Designing a nanobody against a YlbF/YmcA protein

The target is a Selenomonadaceae protein annotated as control of competence regulator ComK, YlbF/YmcA, and the sequence may be just one domain of it. The binder is a nanobody of 117 residues, numbered sequentially rather than by an antibody scheme. Every structure and every effect on binding here is a computed estimate, and none has been measured.

Target sequence: MNDLSVNEAYQGLIMQRVDVIDRAVMQRDEYLEREKALSELEIICQEAGKADFYLNMIDKLQKFEYLMASNCYALGVRDRIQMERMEII

Starting design: QVQLQESGGGLVEAGGSLRLSCLGSGLTTIIKLVGWFRQAPGKEREFVASIELRTGITNYADSVKGRFTISRDNAKNTVYLQMSSLKPEDTAVYYCAGLDRSPRLVWGQGTQVTVSS

Predicted complex (target, then binder):
């Protein structure tokens, strides 16, 4: 049988760790450049009457950003376990 | 930290009206635009309407123009969606979302609207 409660606990941990990463990167120059570029695009979309397009784009972008961060965290955990099994660390 | 709460959903007969509310602390200080989206079972979430909180500028999906009106009450930290001339195809879970300056969308939990024929 599927162990959903274990999966739910692990996904909750990932969410917490992604949130930590997100808060840390919000002060980086690369994040500030992202913020500026998206704000400039927002103005262009608003002037064109395309707020719906902009909002849908932001939703998709932030979903992808979460997907990338969560998978990177999970891979790091797996890699650490494999390194310990091979006694490299 | 912004949290959004929708209310006002329910069951209504076709041709009827409902008013949805989106309430959130920090809505007028952190959020610059509020949008309403809806999602019917088995379909992708779709845009319904938006309002810029500072200017009052609105935008509507073609499917709701003339039937739905989005408005704001900044003193109450609330955005409203007045829905009129409702059709069965308007049946969906309705979500409010706030766009912050990052920009990122903050989503509410959703409220069910069911329009019976």
């Amino acid at each position: 049988m599927n162990d959903l409660s274990v999966n739910e606990a692990y996904q909750g941990l990932i969410m917490q760790r992604v949130d930590v990463i997100d808060r840390a990167v919000m002060q980086r120059d690369e994040y500030l450049e992202r913020e500026k570029a998206l704000s400039e695009l927002e103005i262009i979309c608003q002037e064109a009457g395309k707020a719906d397009f902009y909002l849908n784009m932001i939703d998709k972008l932030q979903k992808f950003e979460y997907l990338m961060a969560s998978n990177c965290y999970a891979l790091g955990v797996r890699d650490r376990i494999q390194m310990e099994r091979m006694e490299i660390i | 930290q912004v949290q959004l709460q929708e209310s006002g959903g329910g069951l209504v007969e076709a041709g009827g009206s409902l008013r949805l509310s989106c309430l959130g602390s920090g809505l007028t200080t952190i959020i610059k635009l509020v949008g309403w989206f809806r999602q019917a079972p088995g379909k992708e979430r779709e845009f319904v309407a938006s309002i810029e909180l500072r200017t009052g500028i609105t935008n509507y999906a073609d499917s709701v123009k003339g039937r739905f009106t989005i408005s704001r009450d900044n003193a109450k930290n609330t955005v409203y969606l007045q829905m009129s001339s409702l059709k069965p195809e308007d049946t969906a879970v309705y979500y409010c979302a706030g766009l912050d300056r990052s920009p990122r969308l903050v989503w509410g939990q959703g409220t069910q609207v069911t329009v019976s024929s």

The starting design sits against a largely helical surface. The binder's Leu33 (CDR1), Phe37 and Phe47 (framework), and Leu99 and Leu105 (CDR3) gather around target Leu55, while its Pro103 rests on target Leu38 and Ile58. Binder Lys32 forms a salt bridge with target Glu42, and binder Arg104 with target Asp22. Hydrogen bonds join binder Glu52 to target Gln46 and binder Trp107 to target Asp59. Each candidate is made from the best design so far and compared with it.

1. Is it true that Leu99Ser would leave binding unaffected? Result: No, binding is predicted to drop. In the starting design, this CDR3 leucine lies against target Tyr54 and Leu55. With serine, the binder cannot be placed reliably, so there are no new contacts to inspect. A small polar side chain probably covers this hydrophobic patch poorly. Leucine stays.

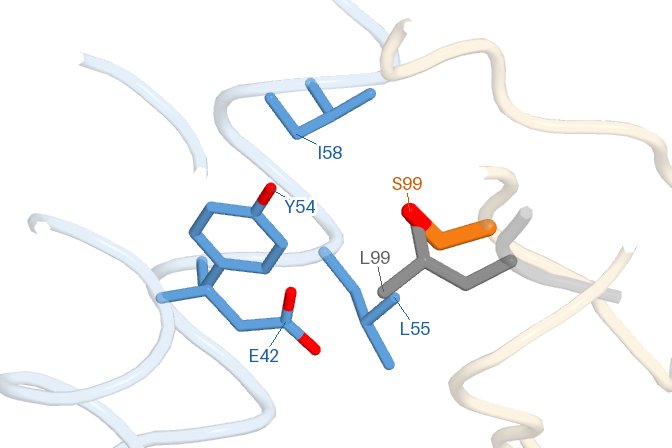
Leu99Ser beside target Glu42, Tyr54, Leu55 and Ile58, with the old side chain in gray, the new one in orange and target residues in blue. Throughout, dashed lines are the polar contacts of just the one model drawn; the discussion ignores those that don't recur across predictions.

2. Does Leu33Pro strengthen binding to the target? Result: No, predicted binding gets much weaker. The CDR1 leucine touches target Leu55, and the proline candidate has no dependable docked position. Proline has less reach, restricts the backbone and lacks an amide hydrogen, so it may both remove the contact and distort the loop. The substitution is dropped.

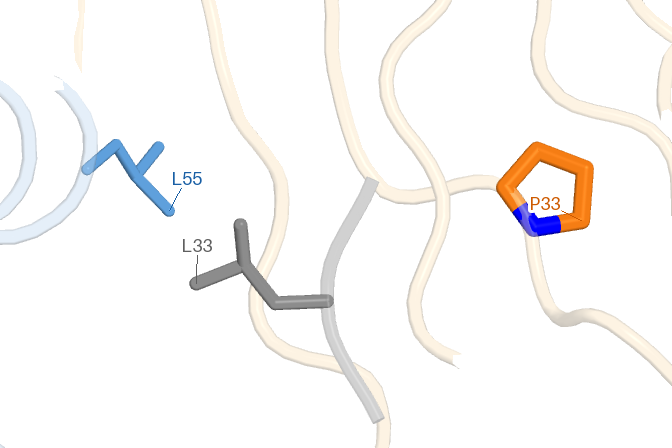
Leu33Pro, laid onto the earlier design's pose, beside target Leu55.

3. What impact does Leu99Tyr have on binding strength? Result: Predicted strength decreases sharply. Leucine's contacts with target Tyr54 and Leu55 give way to an uncertain binding mode. Tyrosine offers ample nonpolar surface, but its rigid ring and hydroxyl may not fit the space that a branched leucine fills. The starting design remains the best design so far.

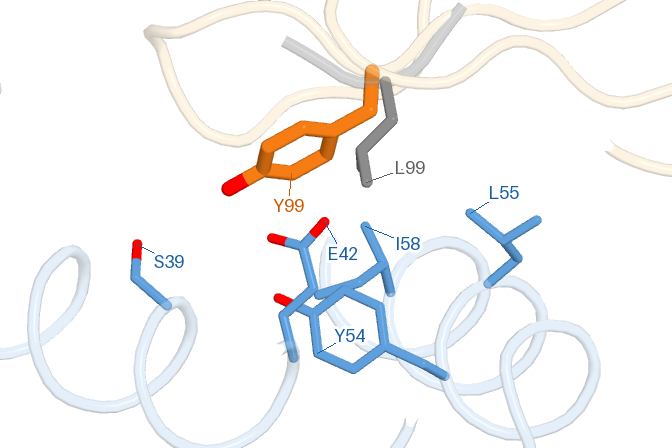
Leu99Tyr, overlaid on the earlier pose, among target Ser39, Glu42, Tyr54, Leu55 and Ile58.

4. Does binding rise after Ser102Arg? Result: Yes, it is predicted to rise. The CDR3 serine only grazes target Met26, Tyr31, Arg34 and Glu35. Arginine forms salt bridges with target Asp19 and Asp22, lies against Asp22, and hydrogen-bonds through its backbone to target Arg34. Binder Arg104 also gains a salt bridge with target Glu65. A long, positive side chain seems well suited to this acidic area, and Ser102Arg is carried forward.

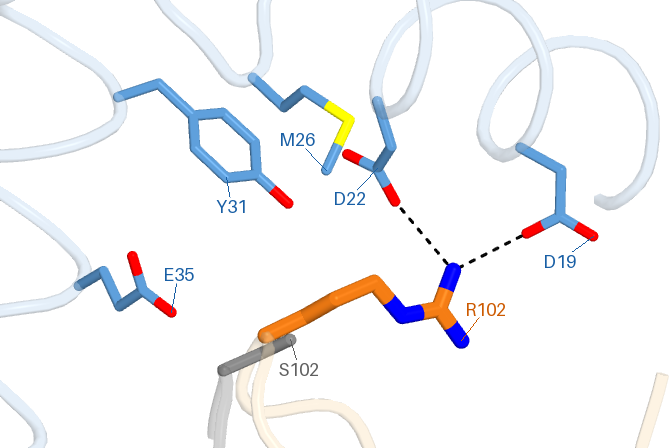
Ser102Arg with target Asp19, Asp22, Met26, Tyr31 and Glu35.

5. Could you tell me whether Pro103Phe improves affinity? Result: Yes, predicted affinity improves. In the best design so far, this CDR3 proline touches target Leu38. Phenylalanine spreads across target Glu35, Leu38 and Ser39, and its backbone hydrogen-bonds to target Arg34.

The neighbors adjust too. Binder Arg102 gives up its salt bridge with target Asp19 and its close fit against Asp22, and settles on target Met26, bonding to that residue's backbone. Binder Leu99 gains target Ile58, while binder Phe47 loses target Leu55. The broader cover of the helix plausibly explains the gain, perhaps helped by a backbone freed from proline's constraint. Pro103Phe is kept.

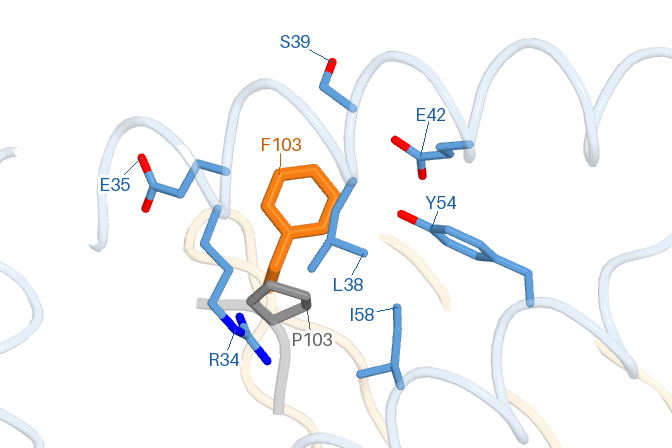
Pro103Phe among target Arg34, Glu35, Leu38, Ser39, Glu42, Tyr54 and Ile58.

6. Would Arg104Ser leave binding unaffected? Result: No, modelled binding drops steeply. This CDR3 arginine forms salt bridges with target Asp22 and Glu65 and leans on target Met26 and Tyr31. Serine has neither the charge nor the length for that, and no trustworthy complex emerges. Arginine does sit near the positive target Arg34, but its favorable contacts apparently outweigh any repulsion. It stays.

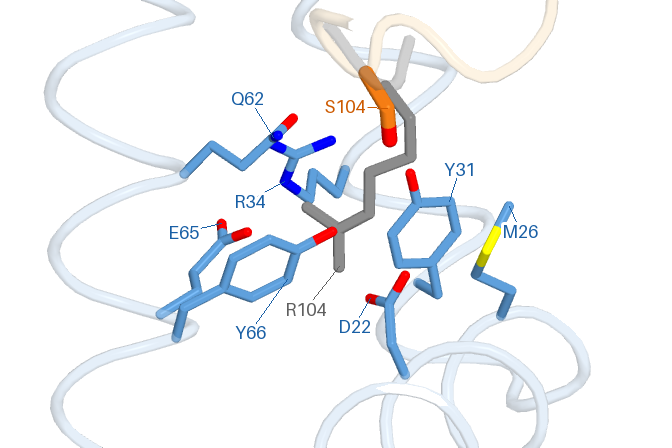
Arg104Ser, placed on the earlier pose, with target Asp22, Met26, Tyr31, Arg34, Gln62, Glu65 and Tyr66.

7. Does Leu99Gly + Arg104Trp strengthen binding? Result: No, binding is expected to be far weaker. Glycine removes the side chain that meets target Tyr54, Leu55 and Ile58, and tryptophan removes the charge that pairs with target Asp22 and Glu65. The binder's placement becomes uncertain. Either change could be damaging, and this candidate cannot separate them. Neither is kept.

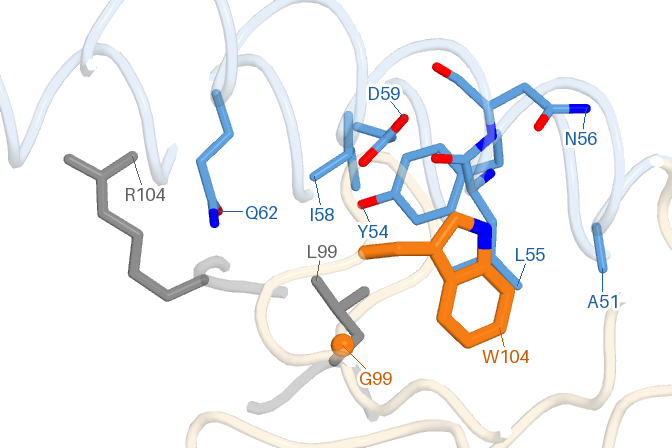
Leu99Gly + Arg104Trp, overlaid on the earlier pose, near target Ala51, Tyr54, Leu55, Ile58, Asp59 and Gln62.

8. How does Glu52Pro + Ile57Asn affect binding strength? Result: Predicted strength increases. Both positions are in CDR2. Before, binder Glu52 touches and hydrogen-bonds to target Gln46, while binder Ile57 has no consistent partner. Afterward, Pro52 only brushes Gln46, and Asn57 bonds to it through the binder's backbone. Binder Leu99 loses contact with target Leu55.

Trading one hydrogen bond for another does not obviously explain the gain. The loop may be better shaped, or shedding a negative charge may help near an acidic target, but neither substitution can be credited alone. Both are carried forward.

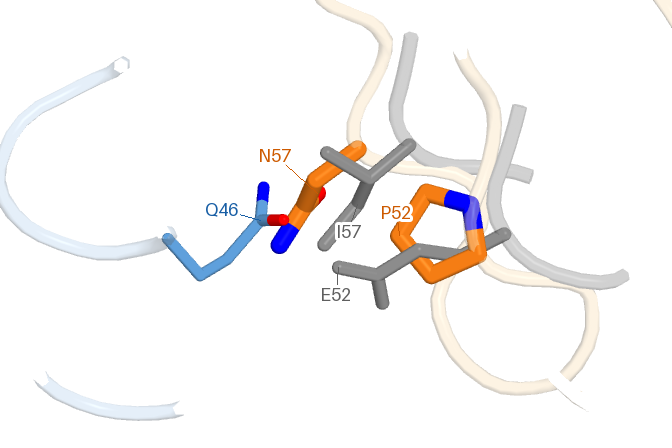
Glu52Pro + Ile57Asn beside target Gln46.

9. Does binding rise after Lys32Gly + Leu99Phe? Result: No, it falls a long way in the prediction. Binder Lys32, in CDR1, supplies the salt bridge to target Glu42, and binder Leu99 now nestles against target Tyr54 and Ile58. The candidate has no reliable arrangement on the target. A ring at 99 may fit badly, as tyrosine seemed to, but the lost charge could also be responsible. The pair is discarded.

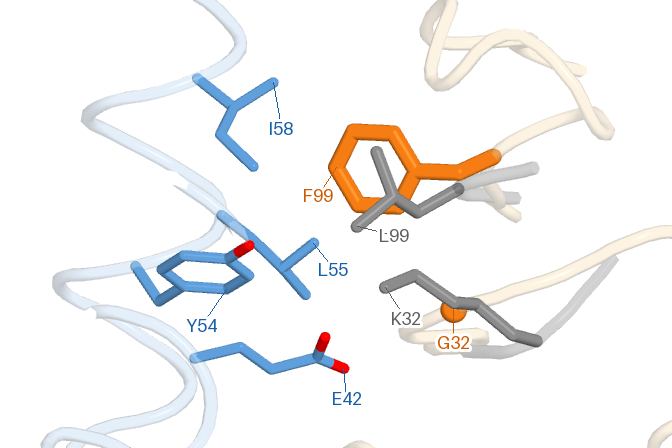
Lys32Gly + Leu99Phe, laid onto the earlier pose, with target Glu42, Tyr54, Leu55 and Ile58.

10. Can you say whether Arg102His improves affinity? Result: No, computed affinity drops. By now, binder Arg102 lies along target Met26, Tyr31 and Glu35, bonds to the Met26 backbone and forms a salt bridge with Glu35. Histidine still touches Met26 and keeps the binder's backbone hydrogen bond to Tyr31, but it loses the bond to Met26 and offers Glu35 only a hydrogen bond. A new bond from binder Arg104 to target Tyr31 does not make up the difference. Histidine is shorter and mostly uncharged, which suggests that reach and charge matter here. Arginine stays.

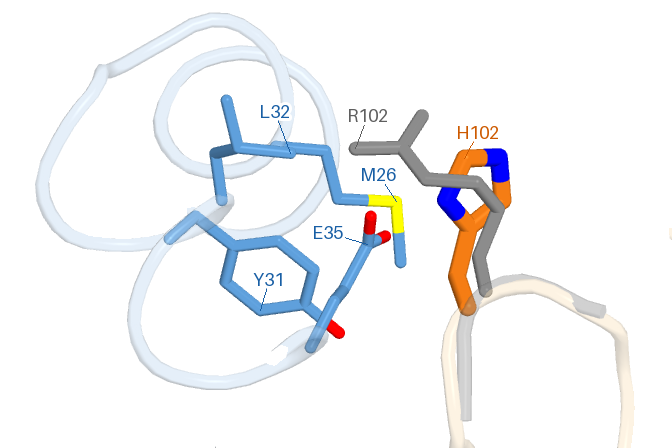
Arg102His with target Met26, Tyr31, Leu32 and Glu35.

11. Is it true that Leu99Gly would leave binding unaffected? Result: No, a large drop is predicted. No side chain remains to meet target Tyr54 and Ile58, and the docking is too uncertain to interpret. Glycine probably leaves a gap and may loosen CDR3. Since it is harmful alone, it could account for much of the loss in candidate 7, leaving the effect of tryptophan at 104 unknown. Leucine is retained.

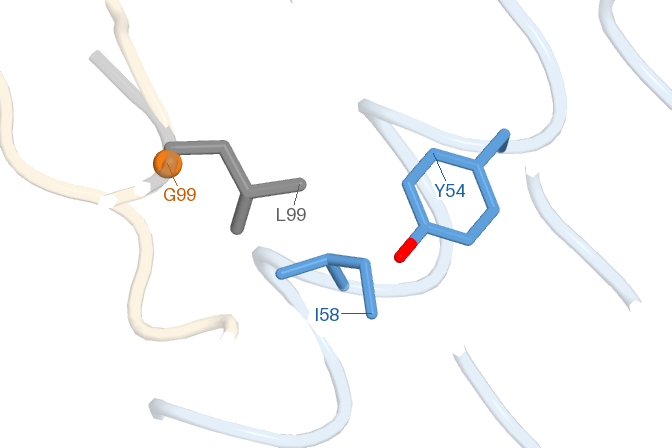
Leu99Gly beside target Tyr54 and Ile58.

12. Does Asn59Ser strengthen binding? Result: No, predicted binding stays about the same. The CDR2 asparagine touches target Gly49 and Ala51 and hydrogen-bonds to the backbone of Gly49, in a target loop. Serine makes only glancing contact with Ala51. Those contacts seem to contribute little, perhaps because water can satisfy the same polar groups. With no gain, asparagine stays.

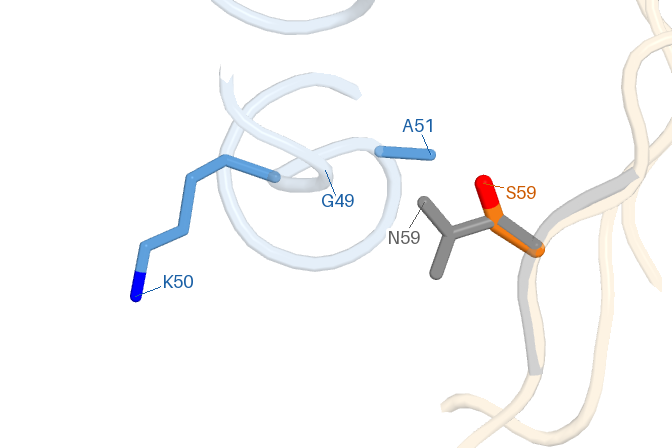
Asn59Ser near target Gly49, Lys50 and Ala51.

13. What does Arg102Ser + Phe103Pro do to binding strength? Result: Modelled strength decreases greatly. This restores the starting CDR3 while keeping the new CDR2. Ser102 hydrogen-bonds to target Tyr31 and, through its backbone, to target Arg34, but lacks arginine's hold on target Met26 and Glu35. Pro103 touches target Leu38 and Ile58 and no longer covers Glu35 and Ser39. Binder Phe47, Leu99 and Leu105 all regain target Leu55, yet that does not compensate. The loss agrees with the separate gains in candidates 4 and 5, and Arg102 and Phe103 stay.

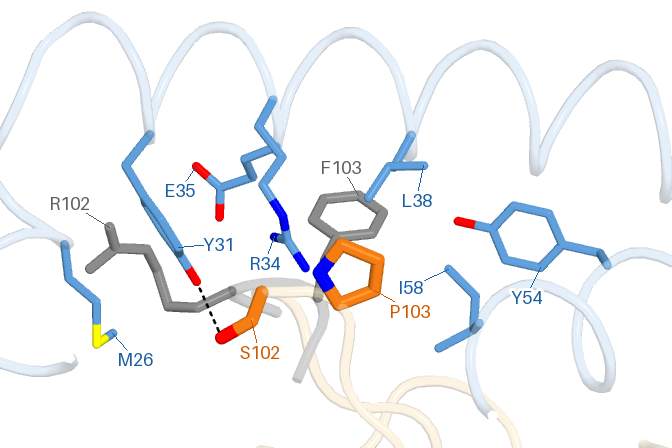
Arg102Ser + Phe103Pro among target Met26, Tyr31, Arg34, Glu35, Leu38, Tyr54 and Ile58.

14. Does binding rise after Leu99His? Result: No, it is predicted to fall heavily. Histidine replaces leucine's nonpolar contacts with target Tyr54 and Ile58 by a hydrogen bond to Tyr54. Binder Phe47 gains target Leu55, binder Phe103 gains target Tyr54, and the backbone bond to target Arg34 passes from binder Phe103 to Arg102. A polar bond appears to be a poor exchange for a snug hydrophobic fit. Leucine stays.

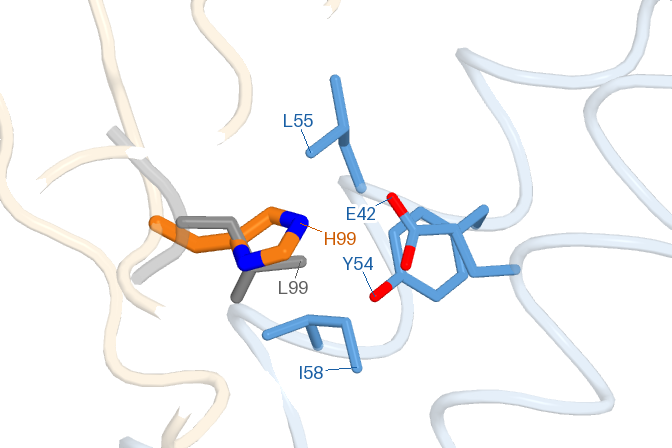
Leu99His with target Glu42, Tyr54, Leu55 and Ile58.

15. Could you tell me whether Asn57Tyr + Leu105Tyr improves affinity? Result: No, expected affinity drops sharply. Binder Asn57 bonds through its backbone to target Gln46. Binder Leu105, in CDR3, rests on target Asp59 and bonds through its backbone to target Gln62. With both tyrosines, no convincing complex is found. Bulky rings could push these backbones out of reach, though which substitution does the harm is unknown. Neither is adopted.

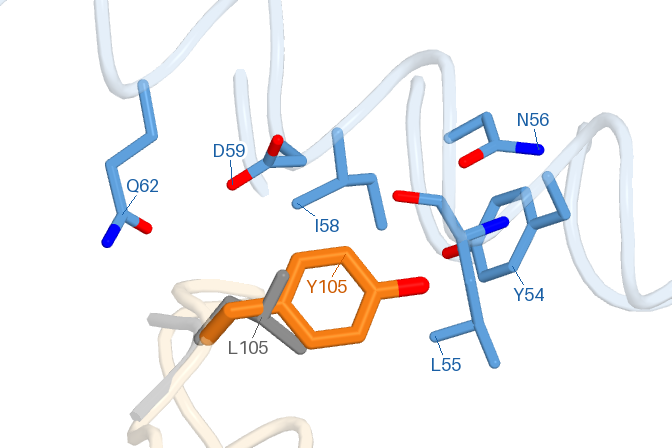
Leu105Tyr, overlaid on the earlier pose, with target Tyr54, Leu55, Asn56, Ile58, Asp59 and Gln62.

16. Would Phe103Lys leave binding unaffected? Result: No, predicted binding drops. Lysine keeps the backbone bond to target Arg34 and the contacts with target Glu35, Leu38 and Ser39, and adds a salt bridge with target Glu42. However, binder Lys32 loses its own bridge to Glu42, so that acid merely changes partners. Binder Arg45, in the framework, gains a bridge with target Asp59. Despite that, a slender, flexible chain seems to serve this helix face less well than a broad ring. Phenylalanine stays.

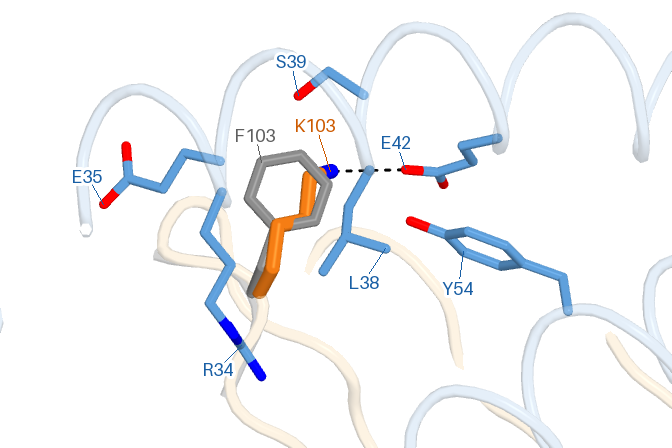
Phe103Lys among target Arg34, Glu35, Leu38, Ser39, Glu42 and Tyr54.

17. Does Leu33Ile strengthen binding? Result: No, computed binding is essentially unchanged. Leucine touches target Tyr54 and Leu55, whereas isoleucine touches target Glu42 and Leu55, and binder Leu99 regains Leu55. Unlike proline, isoleucine preserves both hydrophobic bulk and an ordinary backbone, which probably explains why it is tolerated. The best design so far keeps leucine.

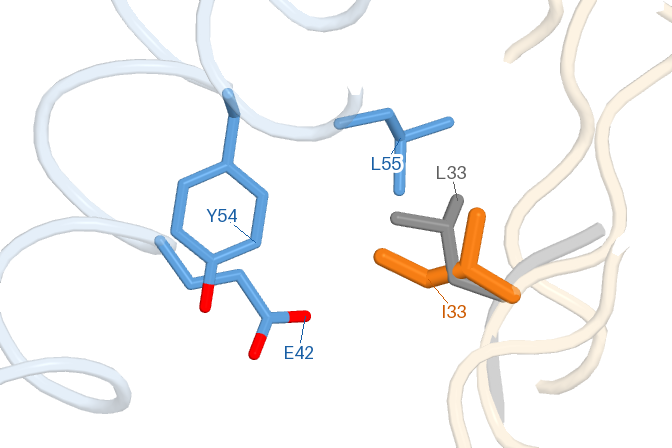
Leu33Ile beside target Glu42, Tyr54 and Leu55.

18. What impact does Asn59Thr have on binding strength? Result: Predicted strength is about the same. Threonine rests against target Ala51 but gives up asparagine's contact and hydrogen bond with target Gly49. As with serine, losing that bond seems to cost little. The substitution is not taken up.

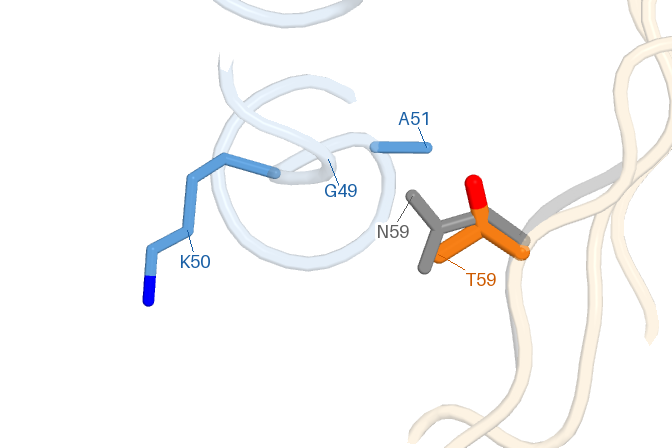
Asn59Thr near target Gly49, Lys50 and Ala51.

The best design overall is candidate 8, which carries Glu52Pro + Ile57Asn + Ser102Arg + Pro103Phe. It is predicted to bind far better than the starting design, and its interface is modelled with confidence.

Final design: QVQLQESGGGLVEAGGSLRLSCLGSGLTTIIKLVGWFRQAPGKEREFVASIPLRTGNTNYADSVKGRFTISRDNAKNTVYLQMSSLKPEDTAVYYCAGLDRRFRLVWGQGTQVTVSS

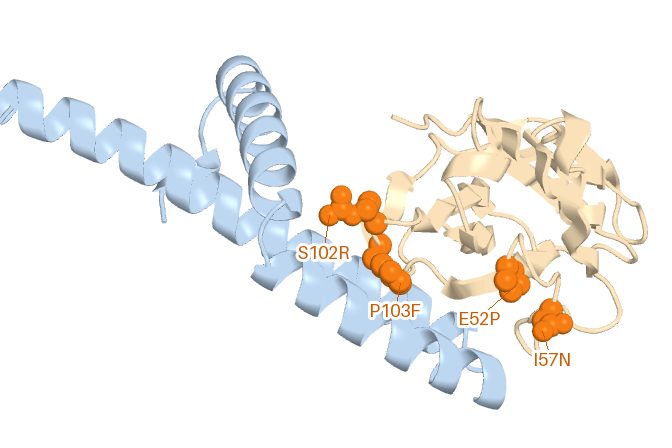
The whole final complex, with the target in pale blue, the binder in pale orange and side chains that differ from the start as orange spheres.

What does this target want from a binder? The predictions favor a hydrophobic center bordered by positive charges, with CDR3 carrying much of the interface. They favor leucine at binder position 99, against target Tyr54 and Ile58, and leucine or isoleucine at 33, against target Leu55. They favor phenylalanine at 103, across target Glu35, Leu38 and Ser39. Arginine is preferred at 102, reaching target Met26, Tyr31 and Glu35, and at 104, pairing with target Asp22 and Glu65.

In CDR2, Pro52 and Asn57 are favored as a pair beside target Gln46, while position 59 accepts asparagine, serine or threonine. Binder Lys32 and Leu105 are reasonable to keep, although neither is tested alone.

The predictions argue against tiny, polar or aromatic residues at 99, proline at 33, proline or lysine at 103, and shorter, neutral replacements for the arginines at 102 and 104. They also caution against valuing a new hydrogen bond or salt bridge before checking what it displaces.